The starting design is a 64-residue minibinder that rests two helices against a PEP-CTERM protein-sorting domain-containing protein from Armatimonadota. All structures and binding effects described here are computed, and none is measured.

Target sequence: MISSKWPLKGLAFAAMASFSALGSALTIDFYSTNVLTGPGIAAGVPVLSVTITDSAPDEVSVTVFNNAPSGTTQTVKTLWLNVDPYPASLRGGSGDSHVDSINWGATADTQGAPMGLTFDVKIEFKTGGPTRIPAQDSSVFTLTGSGLDESDFFTGTPQDADILGVAHVISTVGNEESVHLYAVPEPASIAGMLLGFGAIAARRARKKNSA

Starting binder: SPMLEAMRRSLLIQIFLARRDLKQAKYNGAPGDEIRDLENLVRDLKRQSAEVKAMMRAEAAAQQ

Structure prediction before any mutation:
């Protein structure tokens, strides 16, 4: 009787999901347990997600999703990322109303990143009540550069090759303090890499070392 | 296709490891030929990744 609960709505959602799947995407998740420094106790699992999508030739779109619980004031103040290779003509493009500034190059390398970590890109978000990234909502901006694609952001810092990025999270749900969180590659991805990388590295090392 | 997505993820991971090695080699002042070999590896992996992404786009267009 109610078996026709409209699978057609499922088809429409599948089409929208297929549109999202057309763009190759990298997702970098920041978890509350990965504290770089600061006393804040951030909520959300993950606390925030950064999704980087190939949006046009030489352009990526970056979506910062604030996974704070609905109705809370926890938000992202600053995001630091690296890009490798660093493209000729790297520039900030457009940013939505939550973006305060997009910074790239030498000025981003040391600006406010804790523990001496260096980055190629630094994004400041607005932190005012109506202008901050709301809980359960996103900010979107673009970056452009010759040959730039989403995979260029899957890279570590010179000081710690496993740190993909740092996020400054403020007004944290747990204690209203702030915290700097770091992102690392997902553990399941690392396990898969050990099997494949070992074969590639052994092949490369044998050819080079026997020369 | 689940196979193409698995290939994309595997290549992304391989690119990360190669970049990690490259970044460490540069930081430690490794010889120029080691740096060049790692740069070439990253470039080759990116080429393969672009090919897989193109196949995924073609597959999605065919399914529309």

The binder's first helix supplies most of the contacts. Its Leu12, Ile13 and Phe16 meet a largely nonpolar surface, while Arg19, Arg20 and Lys23 pair with target aspartates. From the second helix, Lys46 and Lys53 also reach acidic target residues. Each step below changes the parent, meaning the best design so far, and is compared with it.

## Step 1: Arg19→Ala

Arg19→Ala is predicted to weaken binding. The parent's arginine forms a salt bridge with target Asp152 and hydrogen bonds to the backbone of Asp84 and Ser151. A methyl group can do neither, which probably explains the loss, although the variant cannot be placed reliably on the target.

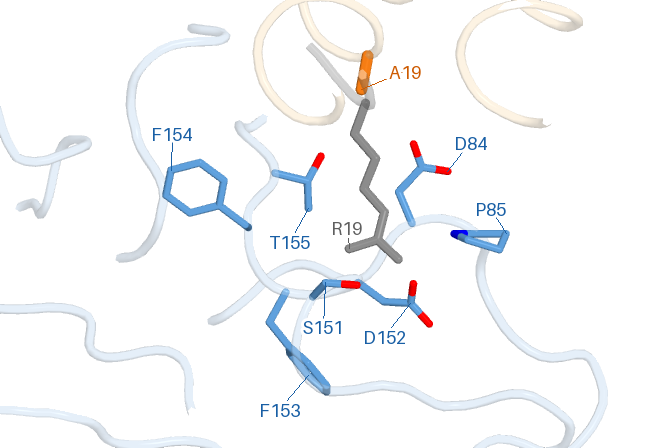
Arg19→Ala, with the old side chain in gray, the new one in orange, and target residues including Asp84, Ser151 and Asp152 in blue. In every panel, a dashed line is a polar contact in that particular model; the text goes by what most predictions agree on, which may be fewer bonds.

## Step 2: Arg19→Asp, Lys23→Glu, Lys53→Ile

With Arg19→Asp, Lys23→Glu and Lys53→Ile, predicted binding is greatly reduced. All three original residues form salt bridges, Lys23 with target Asp84 and Lys53 with target Asp54, Asp149 and Glu150. No dependable pose emerges, but reversing two positive charges and removing a third plausibly turns attraction into repulsion.

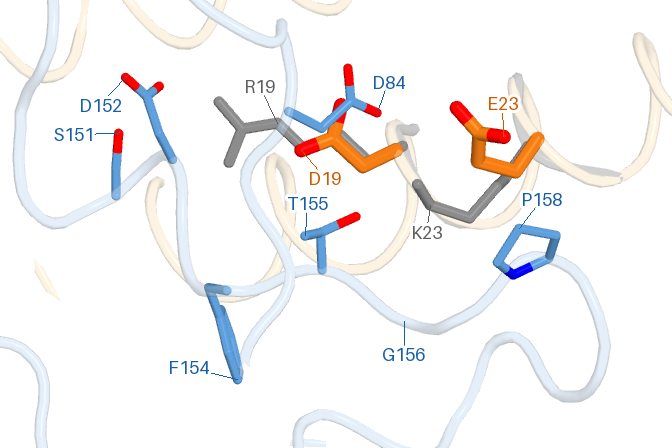
Arg19→Asp and Lys23→Glu, overlaid on the parent's pose near target Asp84, Asp152 and Gly156.

## Step 3: Arg19→His, Asp21→Lys, Lys46→Ala

The variant carrying Arg19→His, Asp21→Lys and Lys46→Ala is expected to be a weaker binder. The parent's Asp21 has no consistent contact, whereas Arg19 and Lys46 both pair with target Asp152. The new placement is uncertain, but neither alanine nor a mostly neutral histidine is likely to keep those pairings.

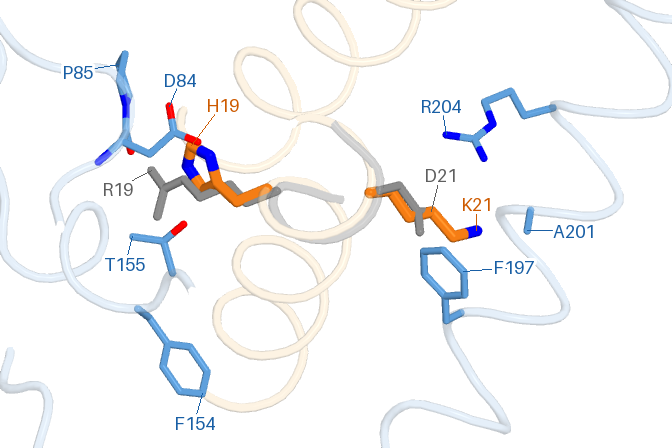
Arg19→His and Asp21→Lys, overlaid on the parent's pose with target Asp84, Phe154, Phe197 and Arg204.

## Step 4: Phe16→Leu

Phe16→Leu reduces predicted binding. The ring, midway along the first helix, nestles against target Phe154, Thr155, Leu164 and Pro185. Leucine is also hydrophobic but smaller, so it may underfill this patch; its own contacts remain unresolved.

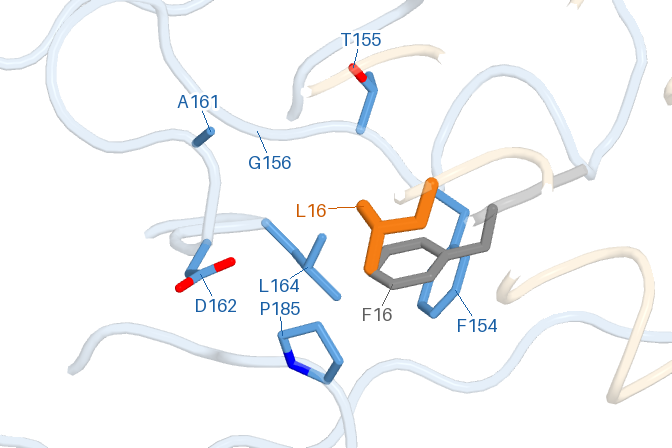
Phe16→Leu among target Phe154, Thr155, Leu164 and Pro185.

## Step 5: Arg8→Leu

The substitution Arg8→Leu is predicted to weaken binding. Early in the first helix, arginine hydrogen-bonds to the backbone of target Ala25. The variant has no well-defined pose, but leucine's lack of a side-chain donor is a likely cause.

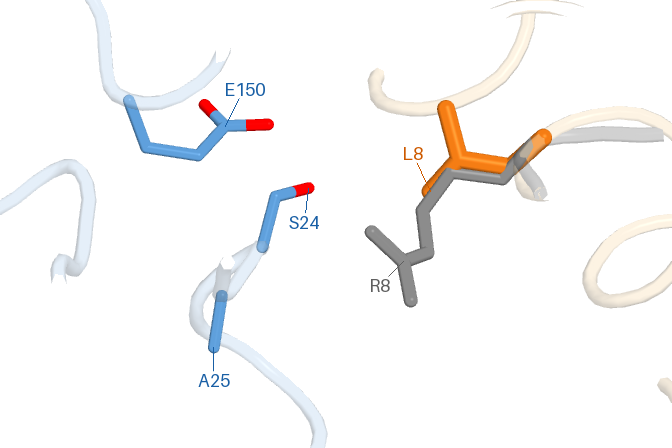
Arg8→Leu, overlaid on the parent's pose beside target Ser24, Ala25 and Glu150.

## Step 6: Leu12→Tyr

Leu12→Tyr is expected to give a weaker binder. Leucine lies against target Ser151 and Phe154, where a bulkier ring with a polar tip may not fit. There is no trustworthy structure of the variant complex to confirm this.

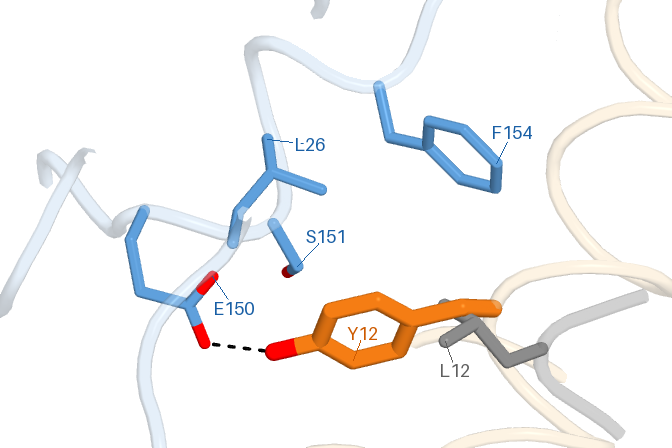
Leu12→Tyr near target Leu26, Glu150, Ser151 and Phe154.

## Step 7: Gln24→Arg

Gln24→Arg is predicted to strengthen binding. Glutamine only grazes target Ala161, while arginine forms a salt bridge with Asp162 as the binder shifts. A longer, positive side chain appears to suit this acidic loop position. This variant becomes the parent.

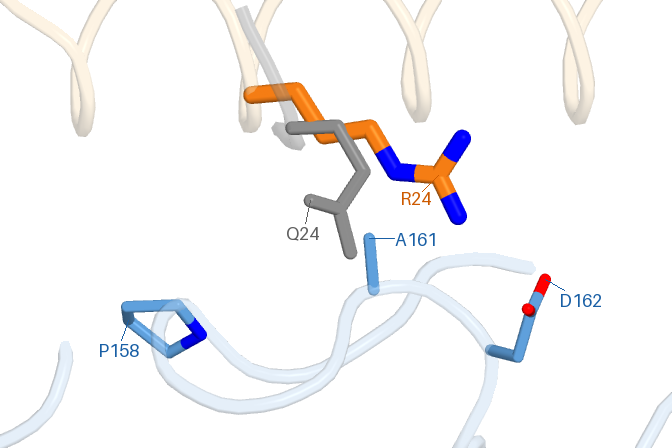
Gln24→Arg beside target Pro158, Ala161 and Asp162.

## Step 8: Arg19→Gln, Arg20→Leu, Tyr27→Ile

Together, Arg19→Gln, Arg20→Leu and Tyr27→Ile sharply reduce predicted binding. In the parent, the arginines pair with target Asp152 and Asp162, and the tyrosine leans on Pro158. Losing two salt bridges is a reasonable explanation, though the new pose is uncertain and the three effects cannot be separated.

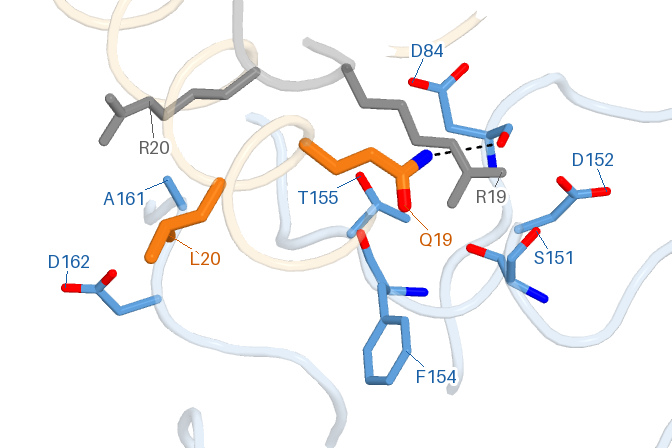
Arg19→Gln and Arg20→Leu with target Asp84, Asp152, Ala161 and Asp162.

## Step 9: Lys46→Met

With Lys46→Met, the design is expected to be a much weaker binder. In this parent, the lysine bridges target Asp149 and Asp152; methionine instead rests on Pro85. The binder moves, its Arg57 gaining a salt bridge to target Asp54 and its Tyr27 leaving target Pro158. The new contacts apparently cannot make up for the missing charge.

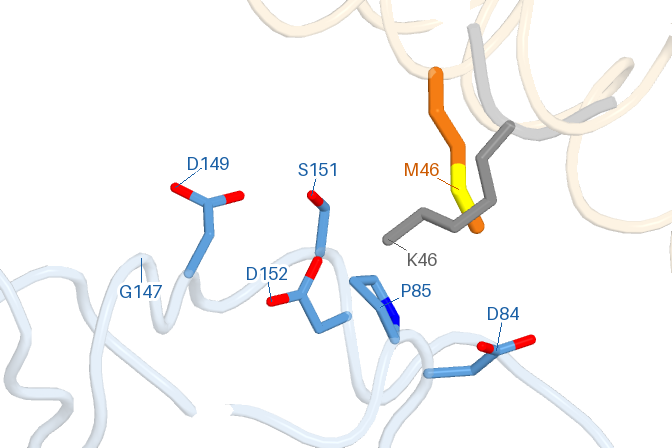
Lys46→Met near target Pro85, Asp149 and Asp152.

## Step 10: Ile13→Ala

Predicted binding is improved by Ile13→Ala. Isoleucine touches Ser189, Ile190 and Met193 on a target helix, while alanine touches Ile190 and Leu194. In the adjusted pose, binder Arg9 meets target Met193, binder Leu17 meets target Leu194, and Arg19 adds a hydrogen bond to the backbone of target Phe154. A smaller side chain may let the helices settle together more favorably. The substitution is carried forward.

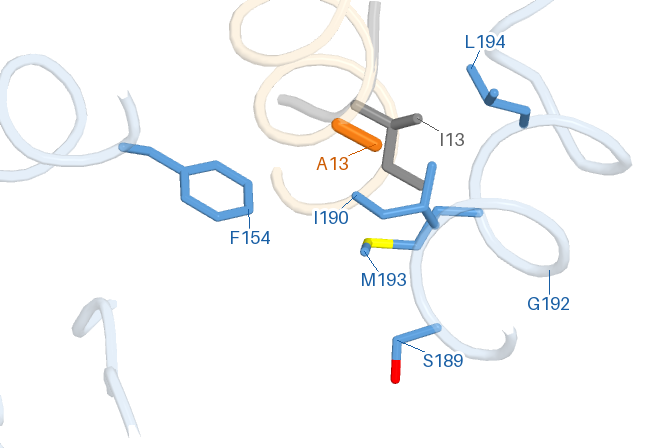
Ile13→Ala beside target Ser189, Ile190, Met193 and Leu194.

## Step 11: Arg19→Asn

Arg19→Asn is predicted to weaken binding severely. Arginine's salt bridge and backbone hydrogen bonds give way to a faint contact with target Asp84. The binder also shifts, bringing its Leu12 onto target Met193 and loosening its Arg8 from target Ser24. Asparagine is polar, but probably lacks both the reach and the charge needed here.

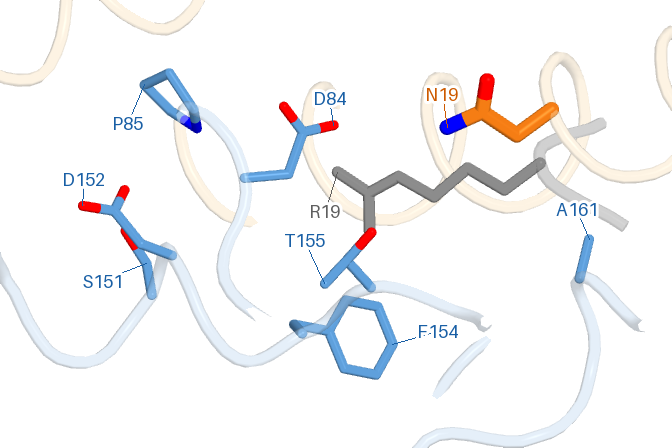
Arg19→Asn with target Asp84, Ser151, Asp152 and Phe154.

## Step 12: Ala13→Ser, Tyr27→Leu, Leu41→Pro

Combining Ala13→Ser, Tyr27→Leu and Leu41→Pro is expected to give a stronger binder. Serine, still small, trades alanine's contacts for a hydrogen bond to the backbone of target Ser189 and packing against Met193. Leu27 skims target Pro158, as the tyrosine does in this parent, and also Gln159. In the second helix, position 41 loses a marginal contact with target Ala205.

As the pose changes, binder Gln14 and Leu17 settle on target Met193, and binder Arg19 on target Thr155. The binder's Arg9, Ser10 and Leu17 lose their packing against target Met193, Phe197 and Leu194, respectively. The serine's hydrogen bond may help, but no substitution is isolated, and proline ordinarily strains a helix. All three pass into the new parent.

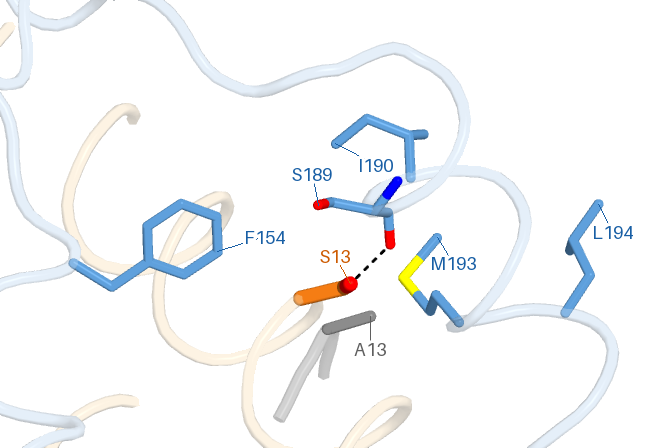
Ala13→Ser near target Ser189, Ile190 and Met193.

## Step 13: Ala6→Ser, Arg8→Leu, Leu27→Phe

Predicted binding falls steeply with Ala6→Ser, Arg8→Leu and Leu27→Phe. The parent's Arg8 touches target Ser24, hydrogen-bonds to Ala25 and pairs with Glu150; leucine merely brushes Ser24. Position 6 loses a slight contact with target Gly196, while Phe27 gains packing against target Pro158 and Gln159. Elsewhere, binder Arg19, Lys23 and Lys46 lose contact with target Thr155, Ala161 and Asp149, respectively. Step 5 suggests that removing Arg8 contributes, though it may not explain the whole drop.

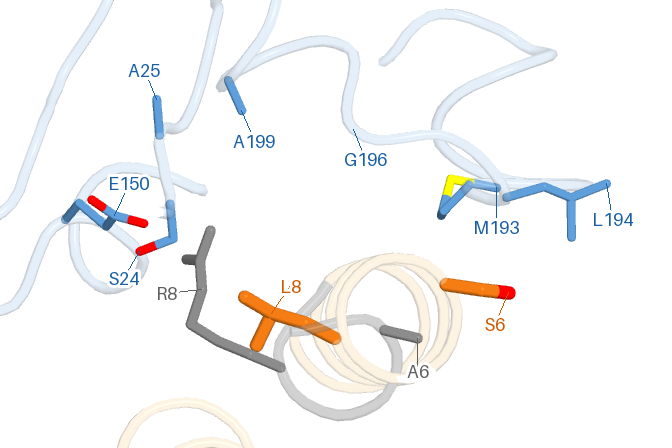
Arg8→Leu and Ala6→Ser with target Ser24, Ala25, Glu150 and Gly196.

## Step 14: Arg8→Leu, Gln14→Met, Lys46→Met

Arg8→Leu, Gln14→Met and Lys46→Met are together predicted to weaken binding greatly. The parent's Gln14 lies against target Met193, and its Arg8 and Lys46 pair with target Glu150, Asp149 and Asp152. The variant has no reliable placement, but both charge removals are unfavorable alone in earlier parents and probably cost it here too.

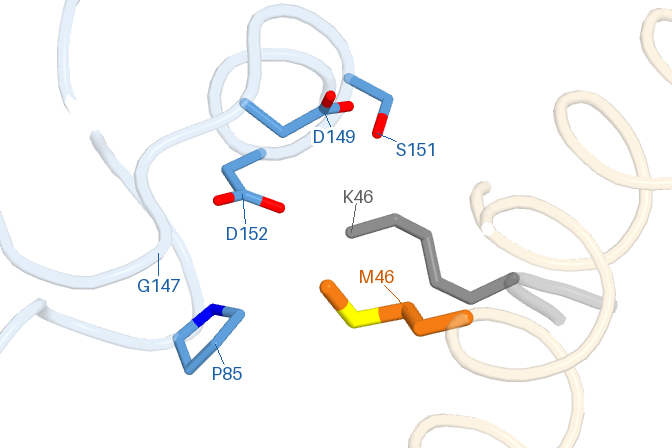
Lys46→Met beside target Pro85, Asp149, Ser151 and Asp152.

## Step 15: Arg20→Ile, Lys23→Tyr, Lys53→Arg

A much weaker binder is expected from Arg20→Ile, Lys23→Tyr and Lys53→Arg. The first two remove the charges that pair with target Asp162 and Asp84, a plausible cause. The third keeps its charge but offers a different shape to target Asp54, Asp149 and Glu150. The new contacts cannot be established, and the separate effect of Arg53 is unknown.

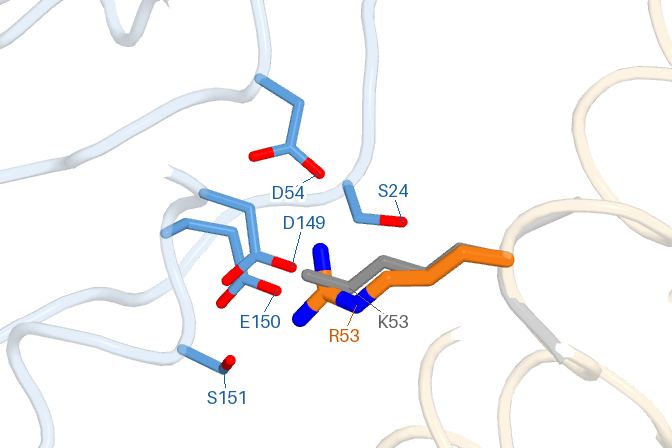
Lys53→Arg, overlaid on the parent's pose near target Ser24, Asp54, Asp149 and Glu150.

## Step 16: Leu27→Asn

Leu27→Asn greatly reduces predicted binding. Leucine, late in the first helix, only skims target Pro158 and Gln159, whereas asparagine hydrogen-bonds to the backbone of Pro158. These contacts do not explain the result, and they show that an added hydrogen bond need not improve a design.

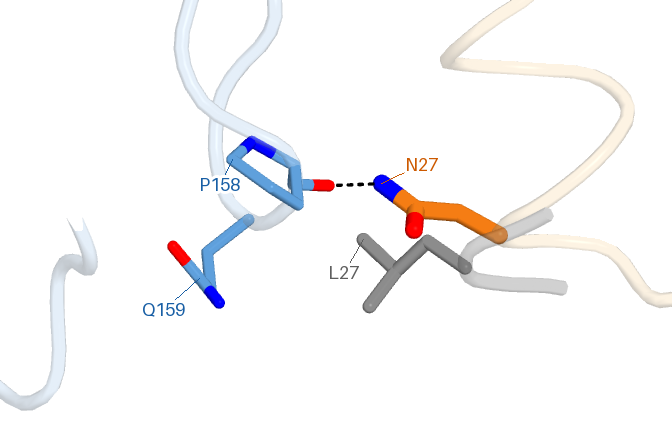
Leu27→Asn beside target Pro158 and Gln159.

## The best design and what the target favors

The best design is the variant from step 12, which is expected to be a much stronger binder than the start. It differs by Ile13→Ser, Gln24→Arg, Tyr27→Leu and Leu41→Pro, and its interface is modelled with confidence.

Final binder: SPMLEAMRRSLLSQIFLARRDLKRAKLNGAPGDEIRDLENPVRDLKRQSAEVKAMMRAEAAAQQ

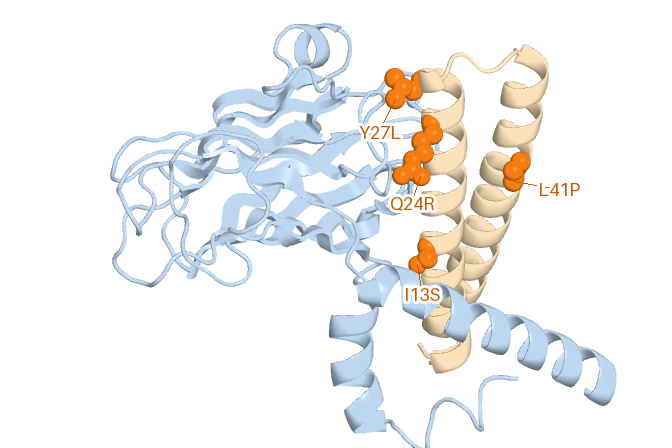
The final complex, with the target in pale blue, the binder in pale orange, and side chains that differ from the start as orange spheres.

The predictions favor long, positive binder side chains facing the target's acidic residues. Single substitutions support Arg8, Arg19, Arg24 and Lys46, and every variant that replaces Arg19, with its salt bridge and backbone hydrogen bonds, fares worse. Arg20, Lys23 and Lys53 fit the same pattern, although they are changed only in combination.

Among the binder's uncharged positions, the predictions favor phenylalanine over leucine at 16 and leucine over tyrosine at 12, both against target Phe154. Position 13 does better with a small residue facing the target helix: alanine, or serine in the combination tried. At position 27, leucine is strongly preferred to asparagine, for unclear reasons.

The changes to avoid, by these predictions, are neutralizing or reversing the binder's positive interface charges, shrinking Phe16, adding bulk at 12 or 13, and placing asparagine at 27.